# An antibody Fv against a Coriobacteriales anti-sigma factor antagonist

## The starting interface

The starting design is an antibody Fv whose heavy chain (HC) and light chain (LC) sit across the helices and adjoining loops of an anti-sigma factor antagonist from Coriobacteriales. The structures are computer predictions, and every effect on binding is judged from them rather than measured.

Target sequence: MDLSIKTTTDAGASTVTVTGEVDVSNANELREALDAVLGQTPAGISVDLAQVAYIDSTGIGVLVGAATRSADAGVTFAVTNPQPNVRRVLGLLGVEGQLNISD

Starting design: VH: QVQLVQSGAEVKKPGASVKVSCKASGYISIVNDMHWVRQAPGQGLEWMGRINPFFGKAKYAPRLQDRVTMTRDTSTSTVYMELSSLRSEDTAVYYCARIGDGFFSPDAYWGQGTTVTVSS VL: DVVMTQSPLSLPVTLGQPASISCKSSQSLSDEVSPRLFNWFQQRPGQSPRRLIYETSKRASGVPDRFSGSGSGTDFTLKISRVEAEDVGVYYCMQAASLPATFGQGTRLEIK

Predicted complex (target, then binder):
Amino acid sequence: MDLSIKTTTDAGASTVTVTGEVDVSNANELREALDAVLGQTPAGISVDLAQVAYIDSTGIGVLVGAATRSADAGVTFAVTNPQPNVRRVLGLLGVEGQLNISD
Amino acid sequence: QVQLVQSGAEVKKPGASVKVSCKASGYISIVNDMHWVRQAPGQGLEWMGRINPFFGKAKYAPRLQDRVTMTRDTSTSTVYMELSSLRSEDTAVYYCARIGDGFFSPDAYWGQGTTVTVSS
Amino acid sequence: DVVMTQSPLSLPVTLGQPASISCKSSQSLSDEVSPRLFNWFQQRPGQSPRRLIYETSKRASGVPDRFSGSGSGTDFTLKISRVEAEDVGVYYCMQAASLPATFGQGTRLEIK
């Protein structure tokens, strides 16, 4: 149940791999990790949610905030590999475009 | 108008279990958690835990985690809190509450409360 | 657990006068997410609680502008600029940034 965040960078593109559950108790940890990556001015940021089975509205708000700050800095931002239930929640909230998630 | 309507008062003996329901009527965002909070007579508020009604994921207060279970039924927009191995100190009013975090829904709603009395 | 300590616990106030309630947390709520999960609730006699303030300083819908919230770190304050008879009740602060979520002990506001 503990949140794990691993960042790898290849050719200026950063991948932030998130494992576990994102909720109000740990959402700031995710925000800090994304801000740290953005501060290194990468060519782009991908947030890999393949191993995230649960994310609450606070966690989703953190992702949207990071996408907004990345766009302001001219850095591409995408969420990748959301599990079906997470993808559905992102769609119901209308944030798929902001997070660059599309079918 | 959004309302949270809870099941009626319960009288229980020590060692029994109680299951309180909380039904949402009207529009409620499915991504916000439903909290359970209790209040013993003359006392303050105690957080018991929360459940996400969409995912069914619950988190419990550590002091209660061995005795509390929270579940939901999405088809009826209802969440449940079950407390087992009841003791006299579990006598309280039990509230369900939707407490939005402000990111997507700034609203908060509380049920009317369910009185649970544990007496021998 | 984060302990929320309110003061005073009993607050007699003359109608029309200001009131102020302090809530101190045992751990700092100074990261950018934590203050968004700080709330004030009011419980009138015989009623369920209702939210007055969310995100430390934002008034909930339908809450009169005589209520205001402020604070950061470990120190948070609820103010009522002019107390009215309908303000009688118990006021609770709550943090939900660290689980378990925790409430202050409550402040009972009464009219002198």

Residues are numbered sequentially along each chain, not by an antibody convention. The heavy chain supplies most of the interface. In CDR-H2, HC Phe54 and Phe55 cover the target helix bearing Asn85 and Val89, while HC Arg50, Lys57 and Lys59 form salt bridges to the target loop bearing Glu21 and Asp23. CDR-H1 and CDR-H3 converge on target Ser57 and Leu93. The light chain meets target Val24, Ser25, Asn28 and Arg31.

Each design below adds one mutation to the reference, meaning the best design so far, and is ranked against it.

## Hydrophobic side chains in the binding loops

HC Phe55→Gln ranks far worse than the starting design. The CDR-H2 phenylalanine lies between target Tyr54, in a loop, and the helical residues Asn85, Val86 and Val89. With glutamine, the Fv cannot be placed reliably on the target. A flexible amide is probably a poor substitute for a ring on this largely nonpolar patch.

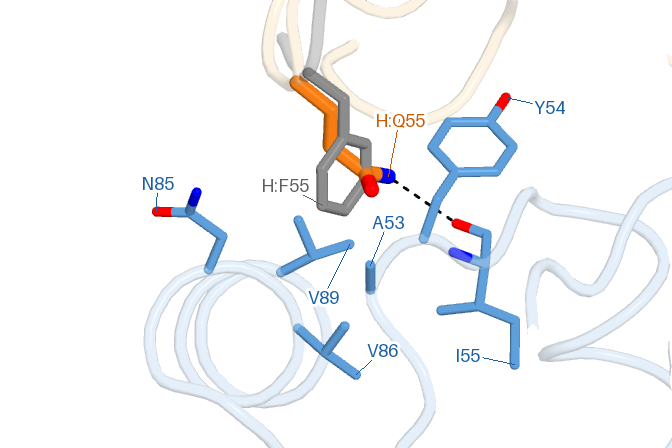
HC Phe55→Gln, with the old side chain in gray, the new one in orange, and target residues including Tyr54, Asn85, Val86 and Val89 in blue. Each close-up shows one of several predicted models, with close polar atoms joined by dashes; only those that persist from model to model count as bonds in the text.

LC Val33→Tyr is predicted to be harmless but no improvement, so the reference stands. In CDR-L1, valine touches target Asn28, whereas tyrosine also reaches Arg31, Thr58 and Val62. Meanwhile HC Val31 leaves target Ser57, and HC Asp101 loses its hydrogen bond to the backbone of target Thr58. The gains and losses may cancel.

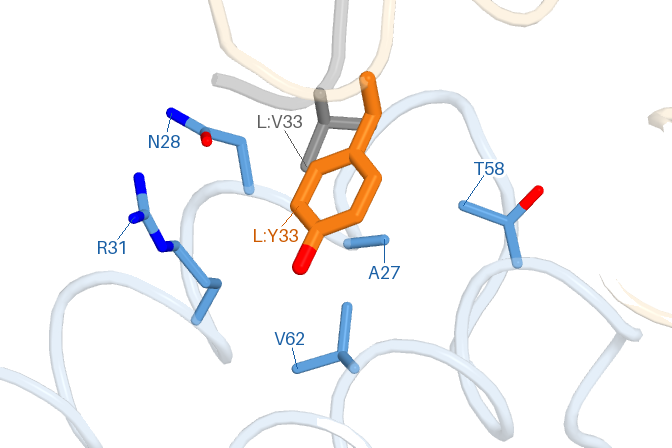
LC Val33→Tyr beside target Asn28, Arg31, Thr58 and Val62.

HC Phe103→Gln ranks about level with the reference and is not kept. The CDR-H3 ring rests on target Thr58 and Gly61, while glutamine only grazes Gly61 and Val64. HC Asp101 gives up a hydrogen bond to target Thr58, and HC Arg50 gains a salt bridge to target Asp56. Either this ring contributes little or the new ion pair compensates for it.

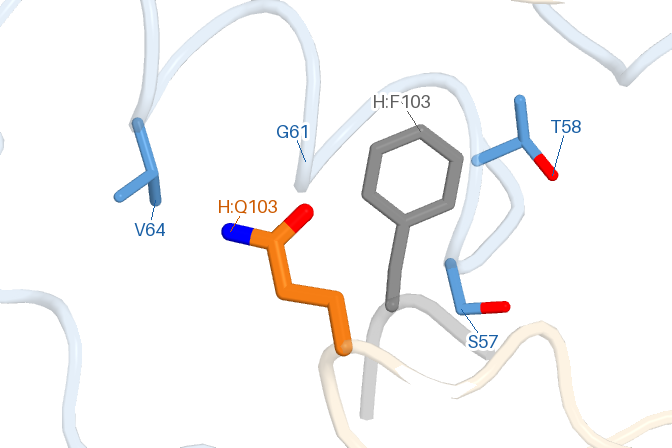
HC Phe103→Gln with target Ser57, Thr58, Gly61 and Val64.

HC Phe104→His, one position along, is predicted to be very harmful. Phenylalanine nestles among target Ser57, Ile60, Gly61, Leu93 and Val95, and the histidine design yields no dependable binding geometry. Histidine retains a flat ring, but its polar nitrogens are presumably costly to bury among aliphatic side chains.

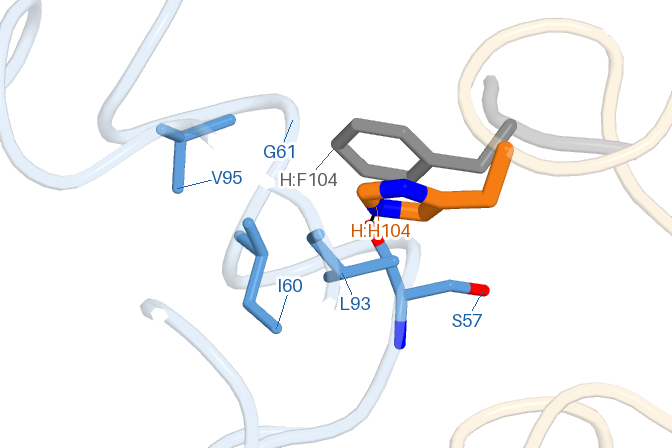
HC Phe104→His among target Ser57, Ile60, Gly61, Leu93 and Val95.

## The heavy-chain aspartates

With HC Asp101→Thr, the design ranks worse. This CDR-H3 aspartate hydrogen-bonds to target Ser57 and Thr58, including the Thr58 backbone. Threonine keeps only the bond to Ser57, and a new salt bridge between HC Arg50 and target Asp56 does not make up the difference. Target Ser57 and Thr58 begin a helix, where exposed backbone NH groups often favor a carboxylate, which may explain the preference.

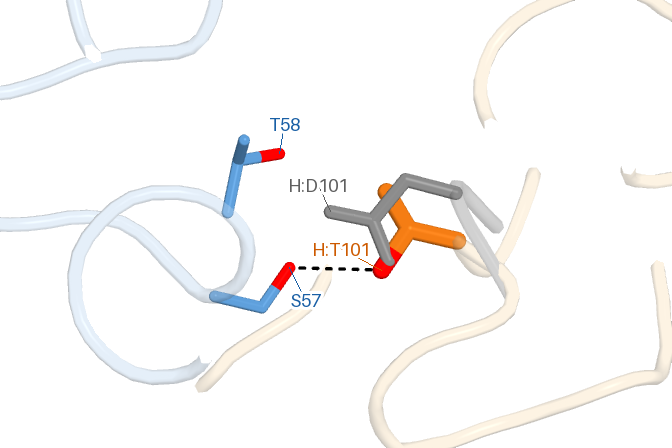
HC Asp101→Thr next to target Ser57 and Thr58.

HC Asp33→Val ranks far worse. In CDR-H1, the aspartate hydrogen-bonds to target Tyr54 but also lies near the like charge of target Asp56. Valine removes both the possible repulsion and the hydrogen bond, and the position of the Fv becomes uncertain. The aspartate's polar interactions, or its role in shaping the loop, appear to outweigh any charge penalty.

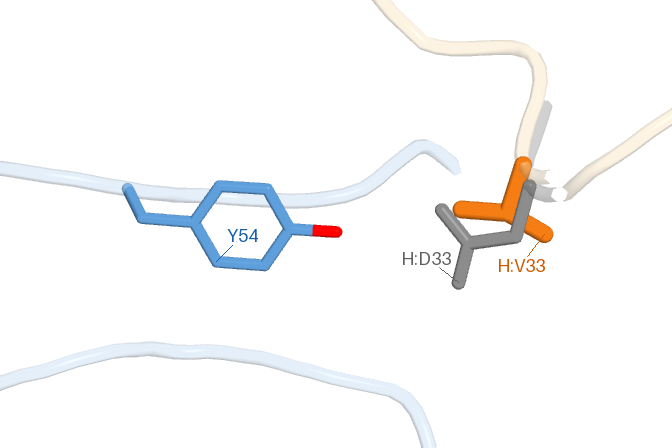
HC Asp33→Val near target Tyr54, with the variant laid onto the reference pose.

## The patches around target Leu93 and Val89

HC Phe104→Gln is predicted to be harmful. The ring that lay against target Ile60, Leu93 and Val95 gives way to an amide, and no trustworthy pose emerges. The penalty is smaller than with histidine, but both results suggest that this patch disfavors polar groups.

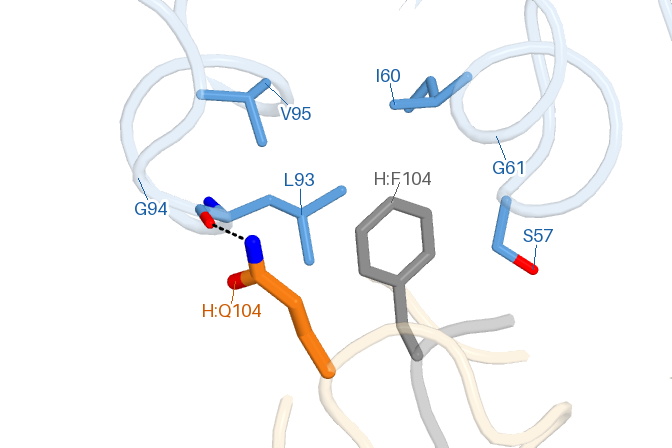
HC Phe104→Gln with target Ser57, Ile60, Gly61, Leu93 and Val95.

HC Phe104→Ile leaves the ranking essentially unchanged, and phenylalanine stays. Isoleucine holds on to target Ile60 and Leu93 while giving up Ser57, Gly61 and Val95, and HC Arg50 gains a salt bridge to target Asp56. Set beside histidine and glutamine, this result implies that hydrophobicity matters more here than aromaticity.

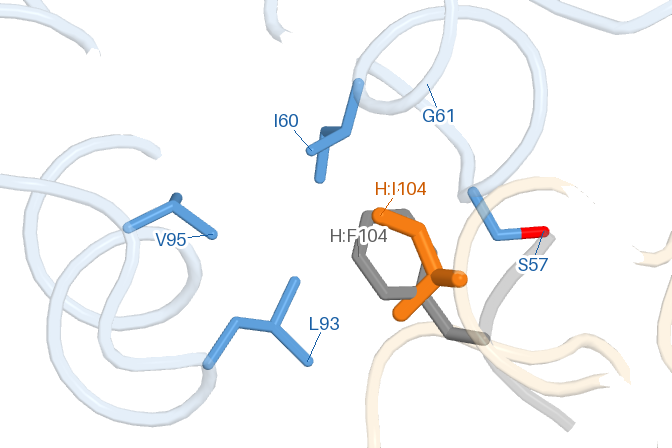
HC Phe104→Ile among target Ser57, Ile60, Gly61, Leu93 and Val95.

The design carrying HC Phe55→Met ranks far worse. Without the ring against target Tyr54, Asn85, Val86 and Val89, the complex again cannot be modelled with confidence. Since nonpolar methionine fares as poorly as glutamine, this site seems to need the flat, rigid shape of phenylalanine as well as its hydrophobicity.

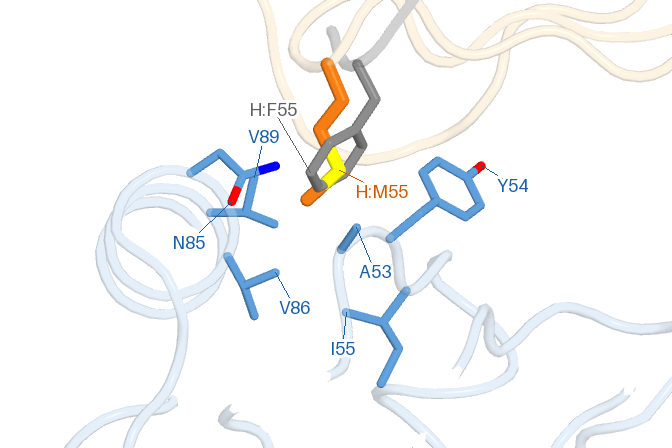
HC Phe55→Met beside target Tyr54, Asn85, Val86 and Val89.

## CDR-L3 and the heavy-chain loops

LC Ala96→Gly ranks far better and becomes the reference. Either residue at this CDR-L3 position merely brushes target Val24, so direct contact does not explain the gain. The changes appear in the heavy chain. HC Val31 and Phe54 now reach target Leu92, and HC Asp101 gains a backbone hydrogen bond to target Thr58. In exchange, HC Ile30, Val31 and Phe55 lose contact with target Leu92, Ser57 and Val86, respectively. Removing a methyl group, or freeing the backbone, may let the neighboring loops settle differently.

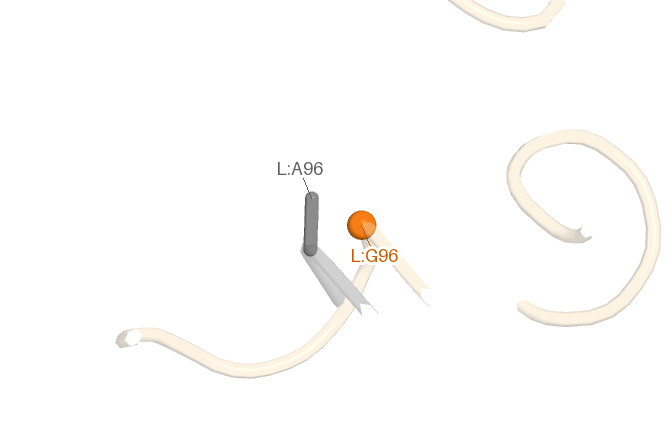
LC Ala96→Gly, with no target residue close enough to be drawn.

HC Asn52→His is predicted to be strongly harmful relative to this new reference. Both side chains lie against target Tyr54 from CDR-H2, but the surroundings shift. HC Phe54 leaves target Leu92, HC Phe103 leaves target Val62, and HC Asp101 loses its backbone hydrogen bond to target Thr58. New contacts of HC Ile30 with target Leu92 and LC Leu99 with target Val24 do not compensate. The bulkier histidine may disturb how the Fv is seated.

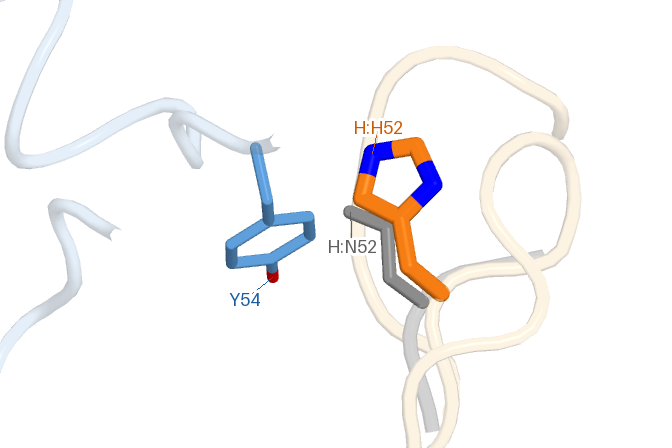
HC Asn52→His next to target Tyr54.

HC Ile99→Asn ranks far worse. This CDR-H3 isoleucine has no consistent contact with the target, yet its replacement leaves the binding mode unresolved. Interface contacts offer no explanation, though the side chain may support the loop through packing within the antibody.

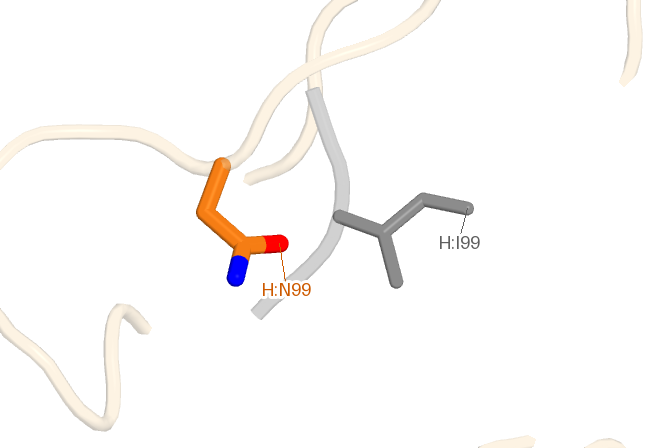
HC Ile99→Asn, with the variant laid onto the reference pose and no target residue near enough to be drawn.

HC Asn32→Phe is predicted to be helpful and is carried forward alongside LC Gly96. The CDR-H1 asparagine hydrogen-bonds to target Ser57, whereas phenylalanine lies against that serine and extends to target Leu93. LC Leu99 also picks up target Val24. Covering more of the hydrophobic surface around Leu93 is plausibly worth more than the lost hydrogen bond, which water can replace if the serine remains accessible.

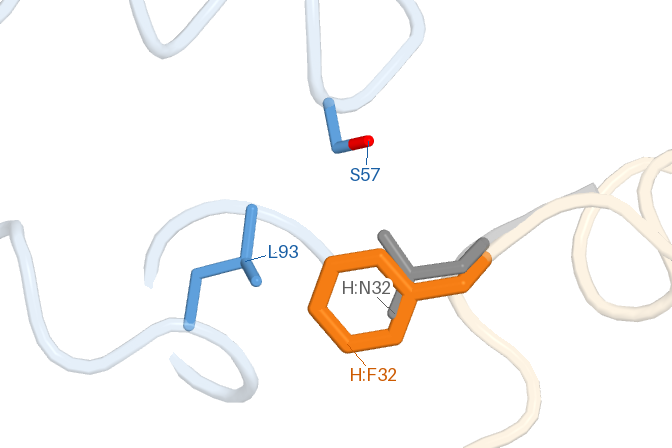
HC Asn32→Phe with target Ser57 and Leu93.

## Polar contacts at target Ser57 and Asn28

HC Asp101→Gln ranks worse than the updated reference. Glutamine preserves the hydrogen bond to target Ser57 and the backbone bond to Thr58, and adds a bond to Asp56, although it no longer fits as closely against Ser57. An extra hydrogen bond therefore need not improve a design. As with threonine, the missing negative charge may be responsible, and the longer side chain also has more flexibility to lose.

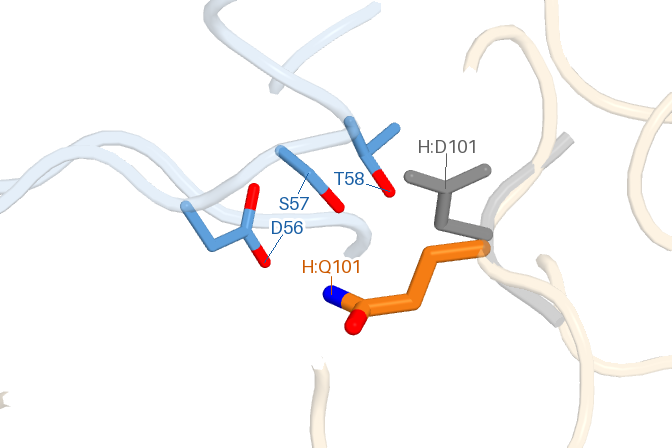
HC Asp101→Gln beside target Asp56, Ser57 and Thr58.

LC Asp31→Asn is predicted to be neutral, and aspartate is retained. Both CDR-L1 residues rest against target Asn28, with no contact changes elsewhere. Their shapes are similar, so charge appears unimportant at this position.

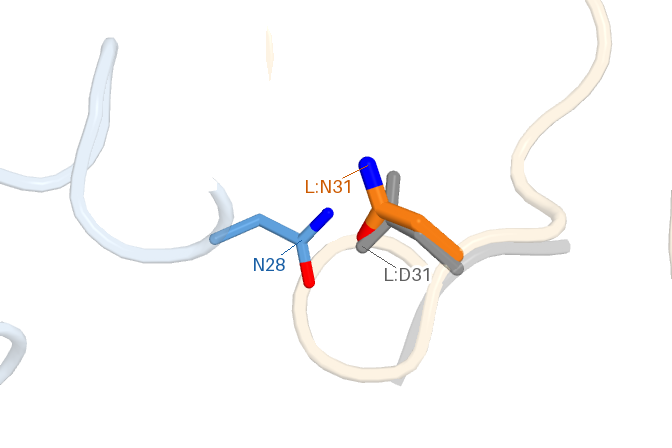
LC Asp31→Asn next to target Asn28.

With HC Asp101→Lys, the design ranks far worse. Lysine still touches target Ser57, but the hydrogen bonds to Ser57 and Thr58 are gone. Neutral replacements are harmful here and a positive one more so, a pattern consistent with the start of the target helix preferring a short, negatively charged acceptor.

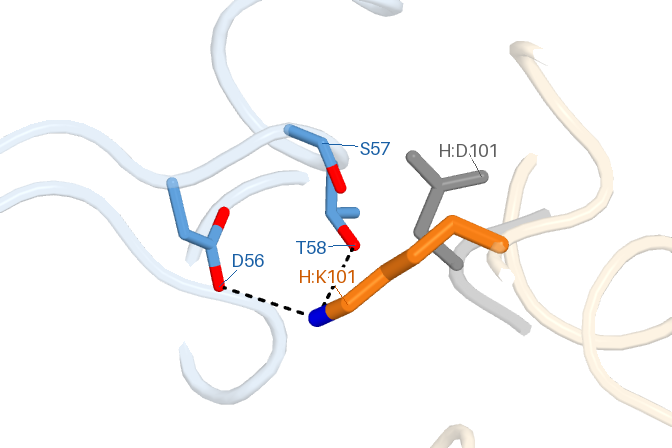
HC Asp101→Lys with target Asp56, Ser57 and Thr58.

## The CDR-H2 face

HC Lys59→Phe ranks better and joins the reference. Lysine forms a salt bridge with target Asp23, while phenylalanine lies against both Asp23 and Tyr54. The contact between LC Leu99 and target Val24 is lost. Because HC Arg50 still pairs with target Asp23, the lysine's charge may be dispensable, leaving room for a ring that covers more of the target tyrosine.

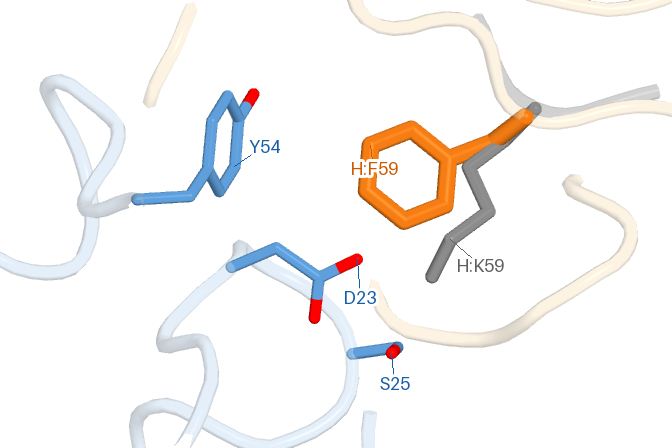
HC Lys59→Phe near target Asp23, Ser25 and Tyr54.

HC Phe54→Gln is predicted to be harmful and is not kept. Phenylalanine spans target Asn85, Arg88, Val89 and Leu92 along one face of a helix, whereas glutamine reaches only Val89. The loss of that broad, largely nonpolar contact is the likely cause.

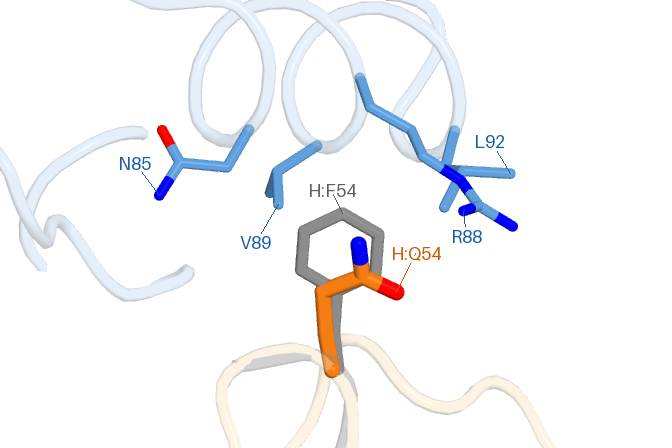
HC Phe54→Gln beside target Asn85, Arg88, Val89 and Leu92.

## The interface as a whole

The best design combines LC Ala96→Gly, HC Asn32→Phe and HC Lys59→Phe. It ranks far better than the starting design, and its interface is predicted with confidence.

Best design: VH: QVQLVQSGAEVKKPGASVKVSCKASGYISIVFDMHWVRQAPGQGLEWMGRINPFFGKAFYAPRLQDRVTMTRDTSTSTVYMELSSLRSEDTAVYYCARIGDGFFSPDAYWGQGTTVTVSS VL: DVVMTQSPLSLPVTLGQPASISCKSSQSLSDEVSPRLFNWFQQRPGQSPRRLIYETSKRASGVPDRFSGSGSGTDFTLKISRVEAEDVGVYYCMQGASLPATFGQGTRLEIK

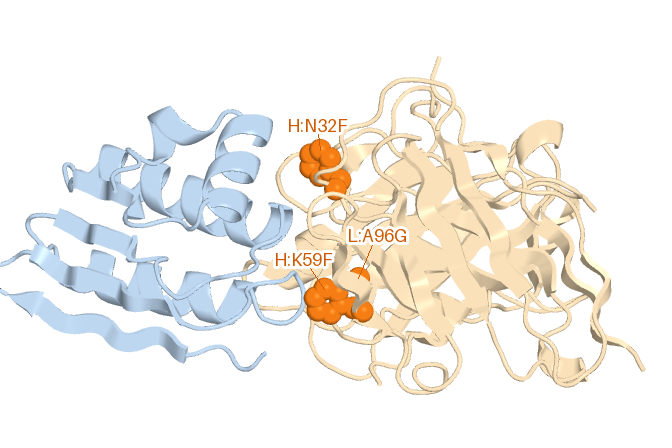
The whole complex, with the target in pale blue, the Fv in pale orange and the side chains that differ from the start as orange spheres.

The predictions favor a binder that covers the target's nonpolar surface from Tyr54 across Val89, Leu92 and Leu93 to Ile60. Phenylalanine is preferred at HC 54 and HC 55, and even methionine cannot stand in at the latter. HC 104 needs a hydrophobic side chain, with either phenylalanine or isoleucine serving. At HC 32 and HC 59, a ring ranks above the original hydrogen bond or salt bridge.

Around this surface, they favor short polar side chains: aspartate at HC 101 for target Ser57 and Thr58, and aspartate at HC 33 and asparagine at HC 52 near target Tyr54. Glycine at LC 96 and isoleucine at HC 99 matter despite little or no target contact, perhaps by positioning the loops. HC Arg50 and Lys57 keep their salt bridges to the target's acidic loop, though no mutation tests their worth. HC 103, LC 31 and LC 33 each tolerate the one replacement tried.

The changes to avoid, by these predictions, are polar side chains at HC 54, 55, 99 or 104, a bulkier histidine at HC 52, valine at HC 33, and loss of the carboxylate at HC 101, above all its replacement by a positive charge.